# A nanobody against small ribosomal subunit protein bS20

The target, small ribosomal subunit protein bS20 from the Terrabacteria group: MANTKSAIKRVQIAERNRLRNKAYSSAVKTLMKKYFSTLEAYAANPTPELKQEVQQRMSAAYSKIDRAVKRGVLHRNNGARKKSRLAKQLKQYEMAKTSG

The starting nanobody, numbered sequentially along the chain: QVQLQESGGGLVQPGGSLTLSCAASGYTSRLLITGWFRQAPGKENEGVAAIDIKSGDATYADSVKGRFTISRDNAKDTVYLRMNSLKPEDTAIYYCASVRLDLRTGELDVYWGQGTQVTVSS

In silico complex, binder last:
């Protein structure tokens, strides 16, 4: 007796979306935290590899914040504030590096 | 890839208790949310409970509040659904699902178990 793949998928589609939406807030927090820790590591040991990683993590966090706003999980103003915080931290490191 | 395995289902009398387990294996370090869902014959799929893996914050469907408790044991990568005061209307196939965050891309992937039957009958 074969289980049909499409019957299982039909049951799961709506619940997949609800579960994924619950995860957006947690995902944004996790991606922002990983970005800040990576930036801190880069500040302590500025290698090309860590610079590239900082850029990748910022892009991932920006993208997830934008998607969370689009899906109504975050208010637009909250999303803008989070993105501004990410950009400000990078700029502060870049200015400290130049003057230090 | 994450694999989820449910266990703990079975036949139980009304008023009885069962504890379901959802054991995760594979790339489990970035699981964010695990939820339990159920499908009864002739009814739409229903979310039952969900837990944030890191914070432990839990949410419940109104139909199960006060009777069901979701918890996690992160050392074992396992989420539990303790079901008390079971009623015939709780009869369903119960599925767990978990959402993983890919740190490189920021994508959210959902993984499902195969389901475990719970039957509440005299």
């Amino acid at each position: 007796m074969a289980n049909t793949k499409s019957a299982i998928k039909r049951v799961q589609i709506a619940e997949r979306n609800r579960l994924r939406n619950k995860a957006y807030s947690s995902a944004v927090k996790t991606l922002m935290k990983k970005y800040f820790s990576t930036l801190e590591a880069y500040a302590a040991n500025p290698t090309p590899e860590l610079k590239q990683e900082v850029q990748q993590r910022m892009s991932a966090a920006y993208s997830k914040i934008d998607r969370a706003v689009k899906r109504g999980v975050l208010h637009r103003n909250n999303g803008a504030r989070k993105k501004s915080r990410l950009a400000k931290q990078l700029k502060q490191y870049e200015m400290a590096k130049t003057s230090g | 890839q994450v694999q989820l395995q449910e266990s703990g289902g079975g036949l139980v009398q009304p008023g009885g208790s069962l504890t379901l387990s959802c054991a995760a294996s594979g790339y489990t370090s970035r699981l964010l949310i695990t939820g339990w869902f159920r499908q009864a014959p002739g009814k739409e799929n229903e979310g039952v409970a969900a837990i944030d893996i890191k914070s432990g914050d839990a949410t419940y469907a109104d139909s199960v509040k006060g009777r069901f408790t979701i918890s996690r044991d992160n050392a074992k990568d396992t989420v539990y659904l303790r079901m008390n005061s079971l009623k015939p209307e709780d009869t369903a196939i119960y599925y767990c699902a978990s959402v993983r965050l890919d740190l490189r891309t920021g994508e959210l992937d959902v993984y499902w178990g195969q389901g475990t039957q719970v039957t509440v009958s005299s």

All structures and binding outcomes here were predicted by computation, and none was measured in an experiment.

## CDR1 and its neighbouring loops

The first variant, I33H/K54D/S98I/E107W, was made from the starting design, the initial reference. Binder Ile33 had packed against target Leu19, Lys22 and Ala23, and binder Lys54 had sat near the like-charged target Lys33. The binder's Ser98 and Glu107 had only grazed target Leu19 and Lys64, respectively. The modelled interface deteriorated severely, and no reliable bound arrangement emerged. A polar histidine may have suited the largely nonpolar patch poorly, but the four substitutions could not be judged separately.

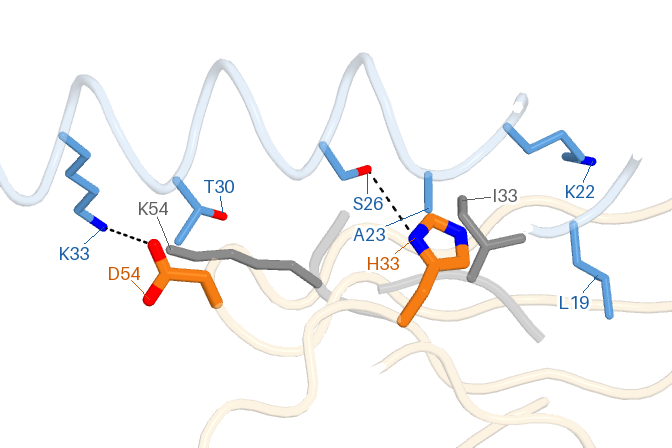
I33H and K54D near target Leu19, Lys22, Ala23 and Lys33, with old side chains in gray, new ones in orange and target residues in blue. In every panel, a dashed line is a polar contact in that particular model; the text counts only contacts that most of the models share.

R30Y replaced a CDR1 arginine that lay close to target Lys34, another positive charge. This substitution was predicted to improve binding, and the variant became the reference. The new tyrosine rested against target Thr30, so the gain probably came from exchanging charge repulsion for a packing contact.

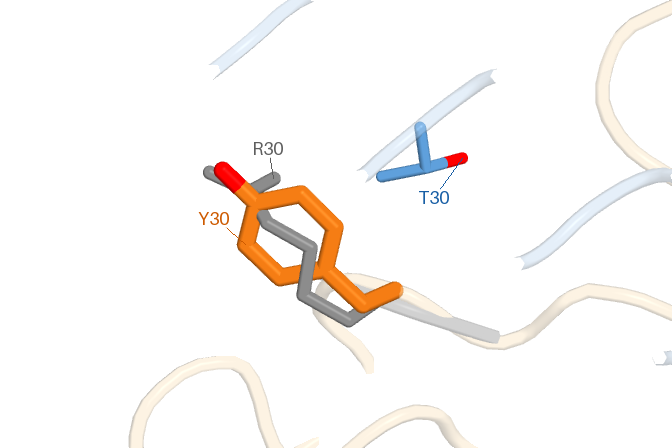
R30Y beside target Thr30.

## CDR3 along the target's helices

In Y30L/L103R/E107K/L108V, the outgoing binder residues were Tyr30, which lay on target Thr30; Leu103, on target Lys34; Glu107, in a salt bridge with target Arg67; and Leu108. That leucine had packed against target Arg20, Ala23 and Tyr24, with a backbone hydrogen bond to Arg20. The variant was expected to be a much weaker binder and could not be placed on the target with confidence. Adding positive charges beside a lysine and an arginine was a plausible cause, although the smaller side chains at 30 and 108 may also have contributed.

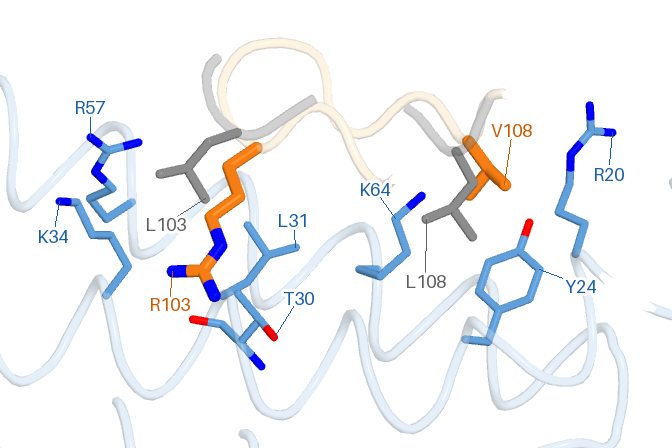
L108V and L103R laid onto the reference's pose, near target Arg20, Tyr24 and Lys34.

L32I/T59I/L103M/L108Q changed the same two CDR3 leucines, along with binder Leu32, which covered target Ser26 and Ala27, and binder Thr59, which brushed target Lys22. Together the substitutions were predicted to impair binding. Binder Ile32 kept only target Ala27, while Ile59 packed on target Lys22 and Met103 extended to target Thr30 and Leu31. Binder Gln108 hydrogen-bonded to target Lys64 and the Arg20 backbone but left Tyr24. Elsewhere, the binder's Tyr30 packing and Glu107 salt bridge disappeared. The new contacts apparently did not make up for the lost ones, though no single substitution could be blamed.

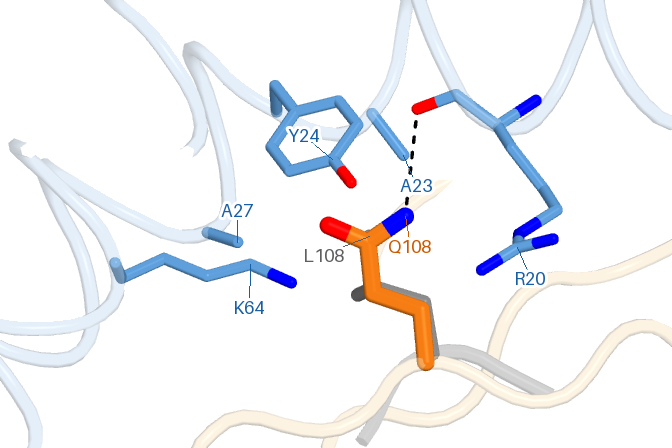
L108Q among target Arg20, Ala23, Tyr24 and Lys64.

L108F altered only the leucine lying on target Arg20, Ala23 and Tyr24. Predicted binding was essentially unchanged, and the reference kept its leucine. The phenylalanine retained those packing partners and also reached target Ala27 and Lys64. The site seemed to have room for a larger hydrophobic group without rewarding it.

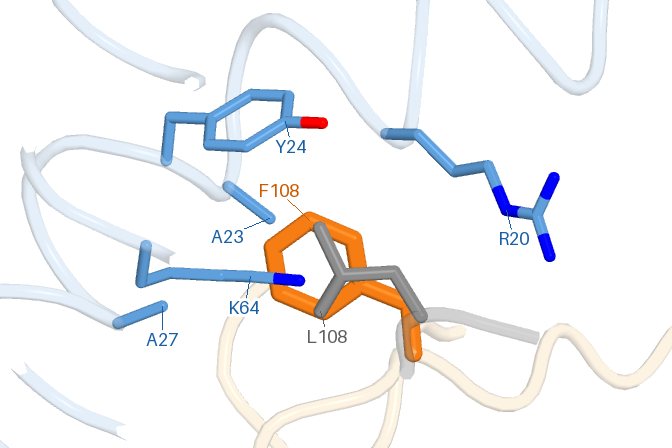
L108F with target Arg20, Ala23, Tyr24, Ala27 and Lys64.

## The surface from target Leu19 to Lys34

L32R put an arginine in place of the CDR1 leucine covering target Ser26 and Ala27. A much weaker binder was expected. The arginine formed hydrogen bonds to target Ser26 and Thr30, but the leucine's packing was gone. Those bonds probably could not repay the cost of losing nonpolar contact and bringing a positive charge to an already basic surface.

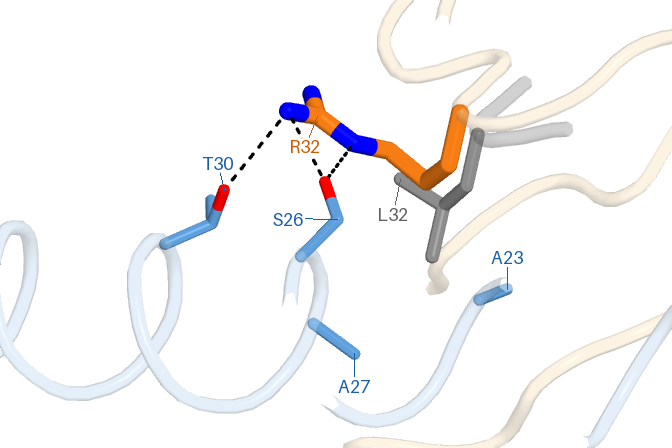
L32R near target Ser26, Ala27 and Thr30.

S98T added a methyl group to a CDR3 serine that scarcely reached target Leu19. The modelled interface was about as good as before, and the substitution was not retained. Threonine made the same marginal contact, suggesting that so small a change was hardly felt by the target.

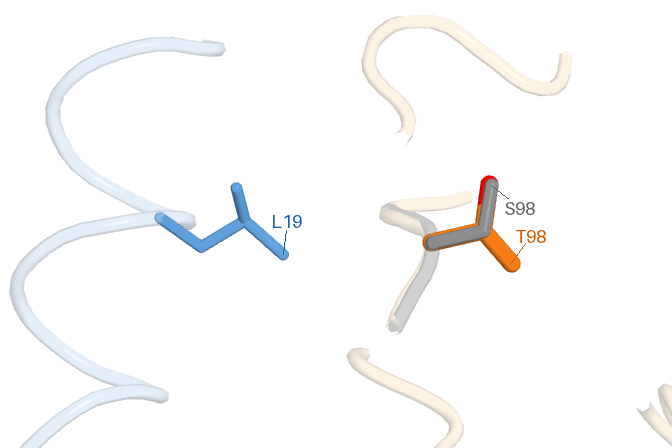
S98T beside target Leu19.

The next variant was G35A/L101P/L103Q/G106Y. Binder Leu101 had nestled against target Ala27, Thr30 and Leu31, and binder Leu103 against target Lys34. Of the binder's glycines, Gly35 had skimmed target Leu19 and Gly106 had made a backbone hydrogen bond to target Lys64. The combination was predicted to impair binding severely, leaving no dependable model of the complex. Proline restricts the backbone and lacks an amide hydrogen, so it may have distorted CDR3 while removing a well-packed leucine, but its effect was not isolated.

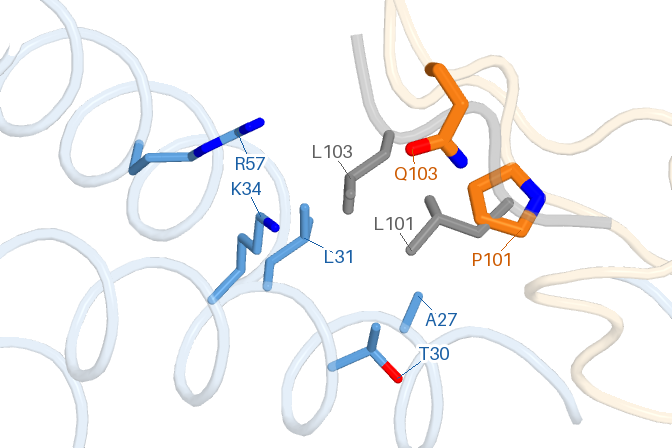
L101P and L103Q laid onto the reference's pose, near target Ala27, Thr30, Leu31 and Lys34.

Y30W/A50Y/L101Q/L103I again replaced the binder leucines at 101 and 103, which spanned target Ala27, Thr30, Leu31 and Lys34. It also changed binder Tyr30, on target Thr30, and binder Ala50, at the fringe of target Lys22. The modelled interface deteriorated sharply, and the nanobody's position became uncertain. Glutamine on a nonpolar patch or crowding by the larger rings could each have been responsible.

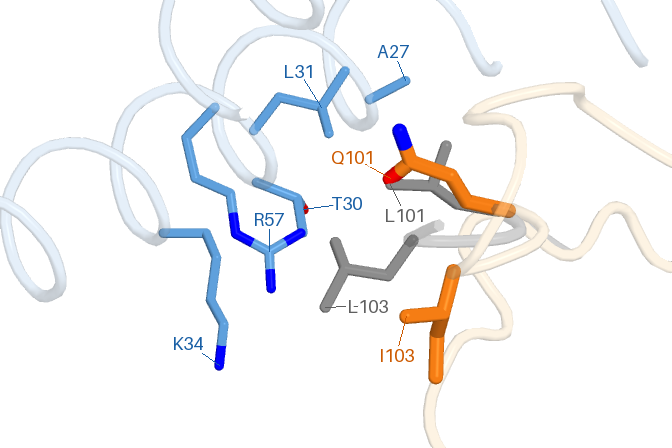
L101Q and L103I laid onto the reference's pose, beside target Ala27, Thr30, Leu31 and Lys34.

L32F/A50W/L103Q/L108Y introduced three aromatic side chains and a glutamine. Binder Leu32 had contacted target Ser26 and Ala27, Ala50 had lightly touched target Lys22, Leu103 had met target Lys34, and Leu108 had lain on target Arg20, Ala23 and Tyr24. This variant was expected to bind far more weakly, and it yielded no trustworthy pose. The combined bulk may have been too great, although the tolerated phenylalanine at 108 argued against ring size at that position as the sole cause.

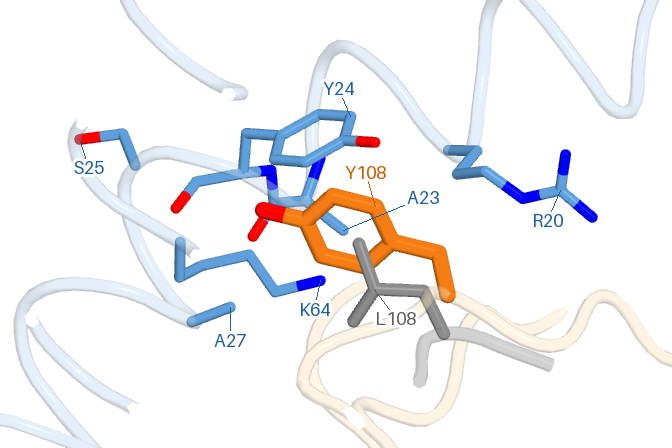
L108Y laid onto the reference's pose, among target Arg20, Ala23, Tyr24 and Lys64.

## Side chains around target Ala23 and Thr30

V99Y enlarged a CDR3 valine that packed on target Leu19 and Ala23. The modelled interface improved, making this variant the new reference. Tyrosine kept both contacts and added target Arg20. Binder Ile33 also reached target Ser26, while the binder's Leu108, Val110 and Trp112 lost their packing on target Arg20, Arg16 and Glu15, respectively. The broad ring probably covered this stretch of helix well enough to outweigh those losses.

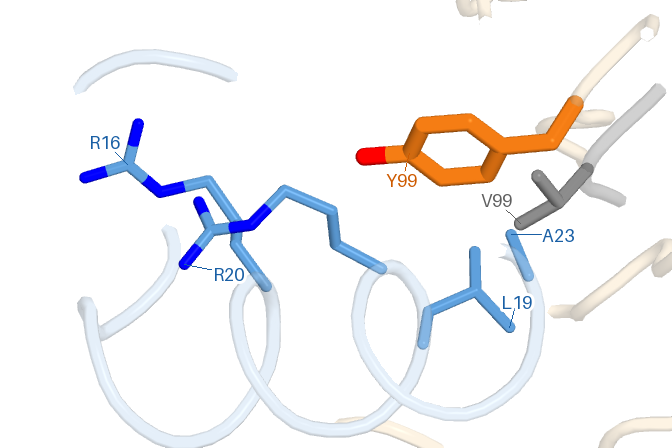
V99Y with target Arg16, Leu19, Arg20 and Ala23.

Y30F removed the hydroxyl from the binder tyrosine resting on target Thr30. It made no appreciable difference to predicted binding, so tyrosine stayed. Phenylalanine packed on the same threonine, and binder Trp112 picked up target Val11. The earlier benefit of R30Y therefore seemed to come from the ring or the removal of charge, with little owed to the hydroxyl.

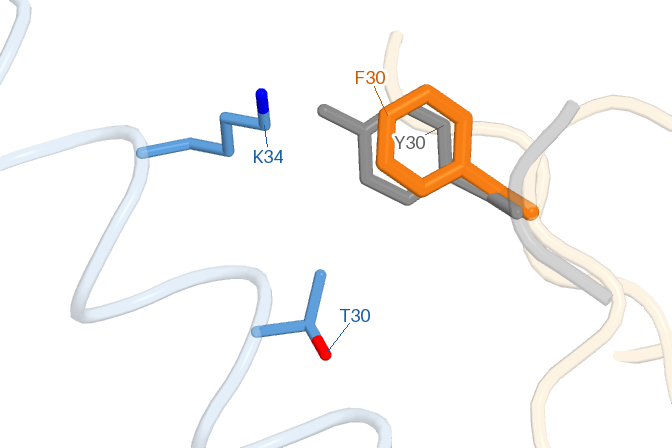
Y30F near target Thr30 and Lys34.

L108M exchanged the binder leucine, now lying on target Ala23, Tyr24 and Ala27, for a more flexible side chain. The variant was expected to bind about as well as the reference and was set aside. Methionine touched the same residues, consistent with a site that needed hydrophobic bulk but was permissive about shape.

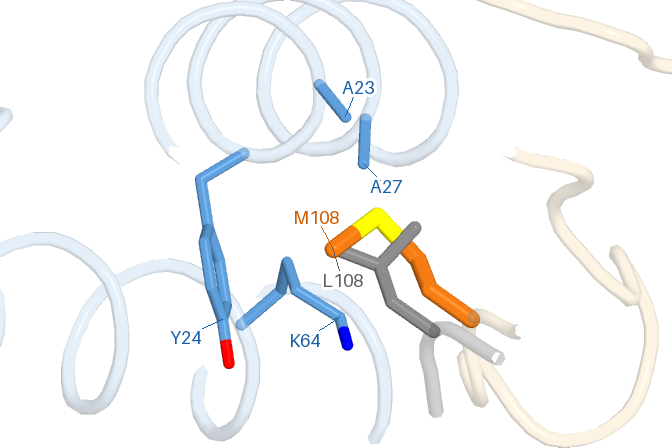
L108M among target Ala23, Tyr24, Ala27 and Lys64.

## The CDR loops across both target helices

S29D/I33V/G106V/E107D involved both CDR1 and CDR3. Binder Ser29 had no persistent target contact, and Ile33 packed on target Leu19, Lys22, Ala23 and Ser26. Binder Gly106 hydrogen-bonded through its backbone to target Lys64, and Glu107 now only skirted target Lys64 and Arg67. The set was predicted to improve binding, and all four substitutions passed into the reference.

Binder Val106 kept the backbone bond and added packing on target Leu31 and Ala60, while Val33 gave up only target Ser26. Neither new aspartate made a firm contact. Binder Ala50 gained packing on target Lys22 and Asp52 a hydrogen bond to target Ser26, whereas Leu108 lost target Ala27. The packing of Val106 was an attractive explanation, perhaps aided by extra negative charge near a basic target, but neither was tested alone.

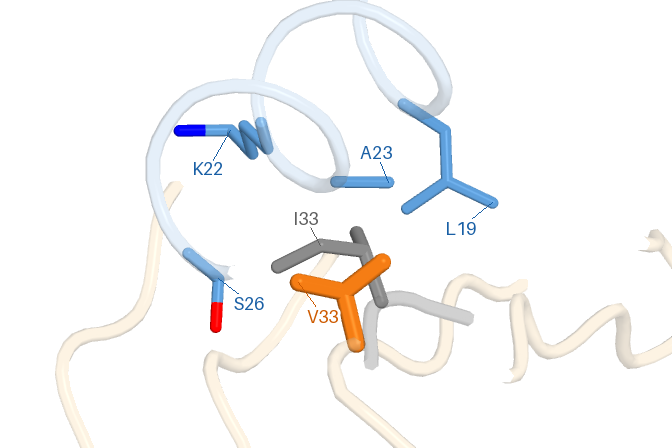
I33V beside target Leu19, Lys22, Ala23 and Ser26.

Y99Q replaced the binder ring covering target Leu19, Arg20 and Ala23 with a polar amide. The modelled interface deteriorated greatly. Glutamine retained only target Ala23, and binder Val106 came away from target Leu31. Since both valine and tyrosine had reached target Leu19, nonpolar coverage of that residue appeared important.

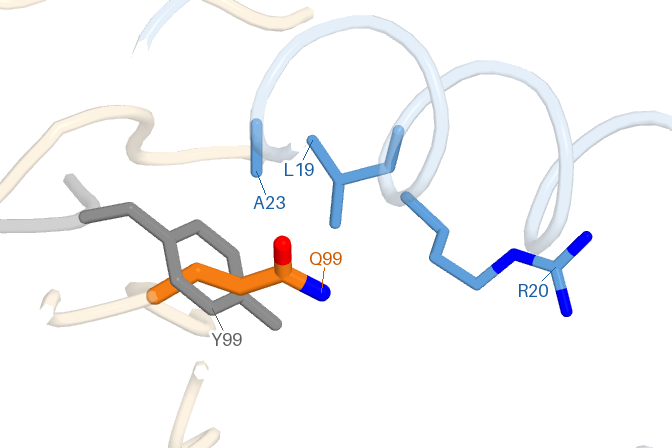
Y99Q with target Leu19, Arg20 and Ala23.

D52Y changed the CDR2 aspartate that hydrogen-bonded to target Ser26. Predicted binding held level, and the reference kept aspartate. Tyrosine packed on target Lys22 and Ser26 instead, apparently an even trade for the hydrogen bond.

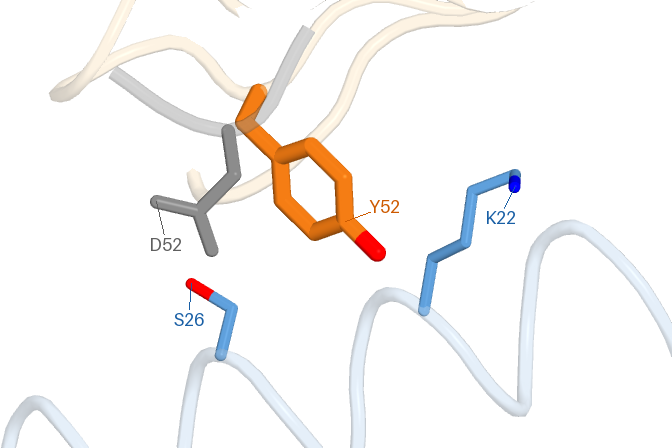
D52Y beside target Lys22 and Ser26.

L108A cut back the binder leucine then touching target Ala23, Tyr24 and Lys64. The result was expected to be a far weaker binder. Alanine made no lasting target contact, and binder Val106 again lost target Leu31, although binder Leu32 gained target Ala23. A methyl group was probably too short to fill the space that leucine, methionine and phenylalanine had occupied, and it may have left the neighbouring loop less well supported.

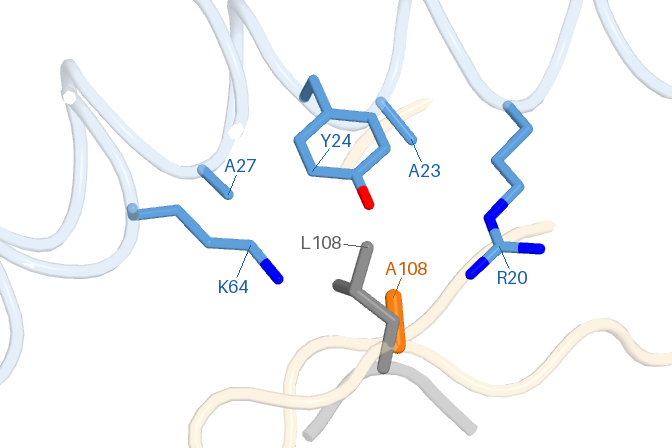
L108A among target Ala23, Tyr24 and Lys64.

## The interface as a whole

The best design carried S29D/R30Y/I33V/V99Y/G106V/E107D. It had a confidently modelled interface and was predicted to bind far better than the starting nanobody.

Its sequence: QVQLQESGGGLVQPGGSLTLSCAASGYTDYLLVTGWFRQAPGKENEGVAAIDIKSGDATYADSVKGRFTISRDNAKDTVYLRMNSLKPEDTAIYYCASYRLDLRTVDLDVYWGQGTQVTVSS

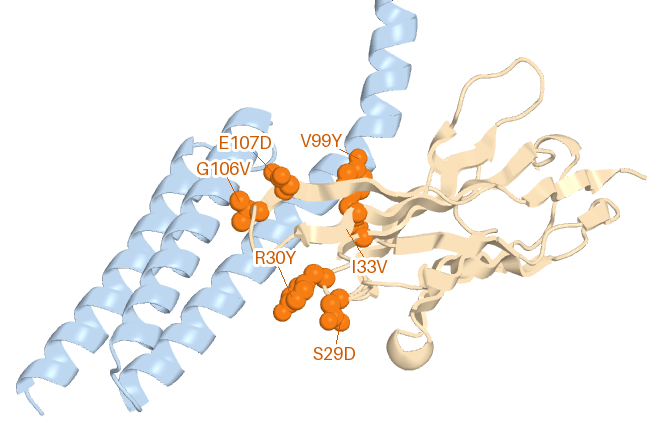
The final complex, with the target in pale blue, the binder in pale orange and side chains that differ from the start as orange spheres.

The predictions favored nonpolar coverage of the target's helical face from Leu19 to Leu31. Single substitutions gave the clearest guidance: binder position 99 did best with tyrosine over target Leu19, Arg20 and Ala23, and position 108 needed a sizeable hydrophobic side chain near target Ala23 and Tyr24. Position 30 preferred an uncharged aromatic ring on target Thr30, and position 32 preferred leucine to arginine over target Ser26 and Ala27. Binder position 52 accepted either aspartate or tyrosine.

Binder Val33 on target Leu19, Lys22 and Ala23, Leu101 on target Ala27, Thr30 and Leu31, and Val106 on target Leu31 and Ala60 completed the hydrophobic surface, though their individual contributions were not established. The predictions argued against positive charge at binder positions 30 and 32, against a very small side chain at 108, and against giving up the packing at 32 or 99 for a polar group.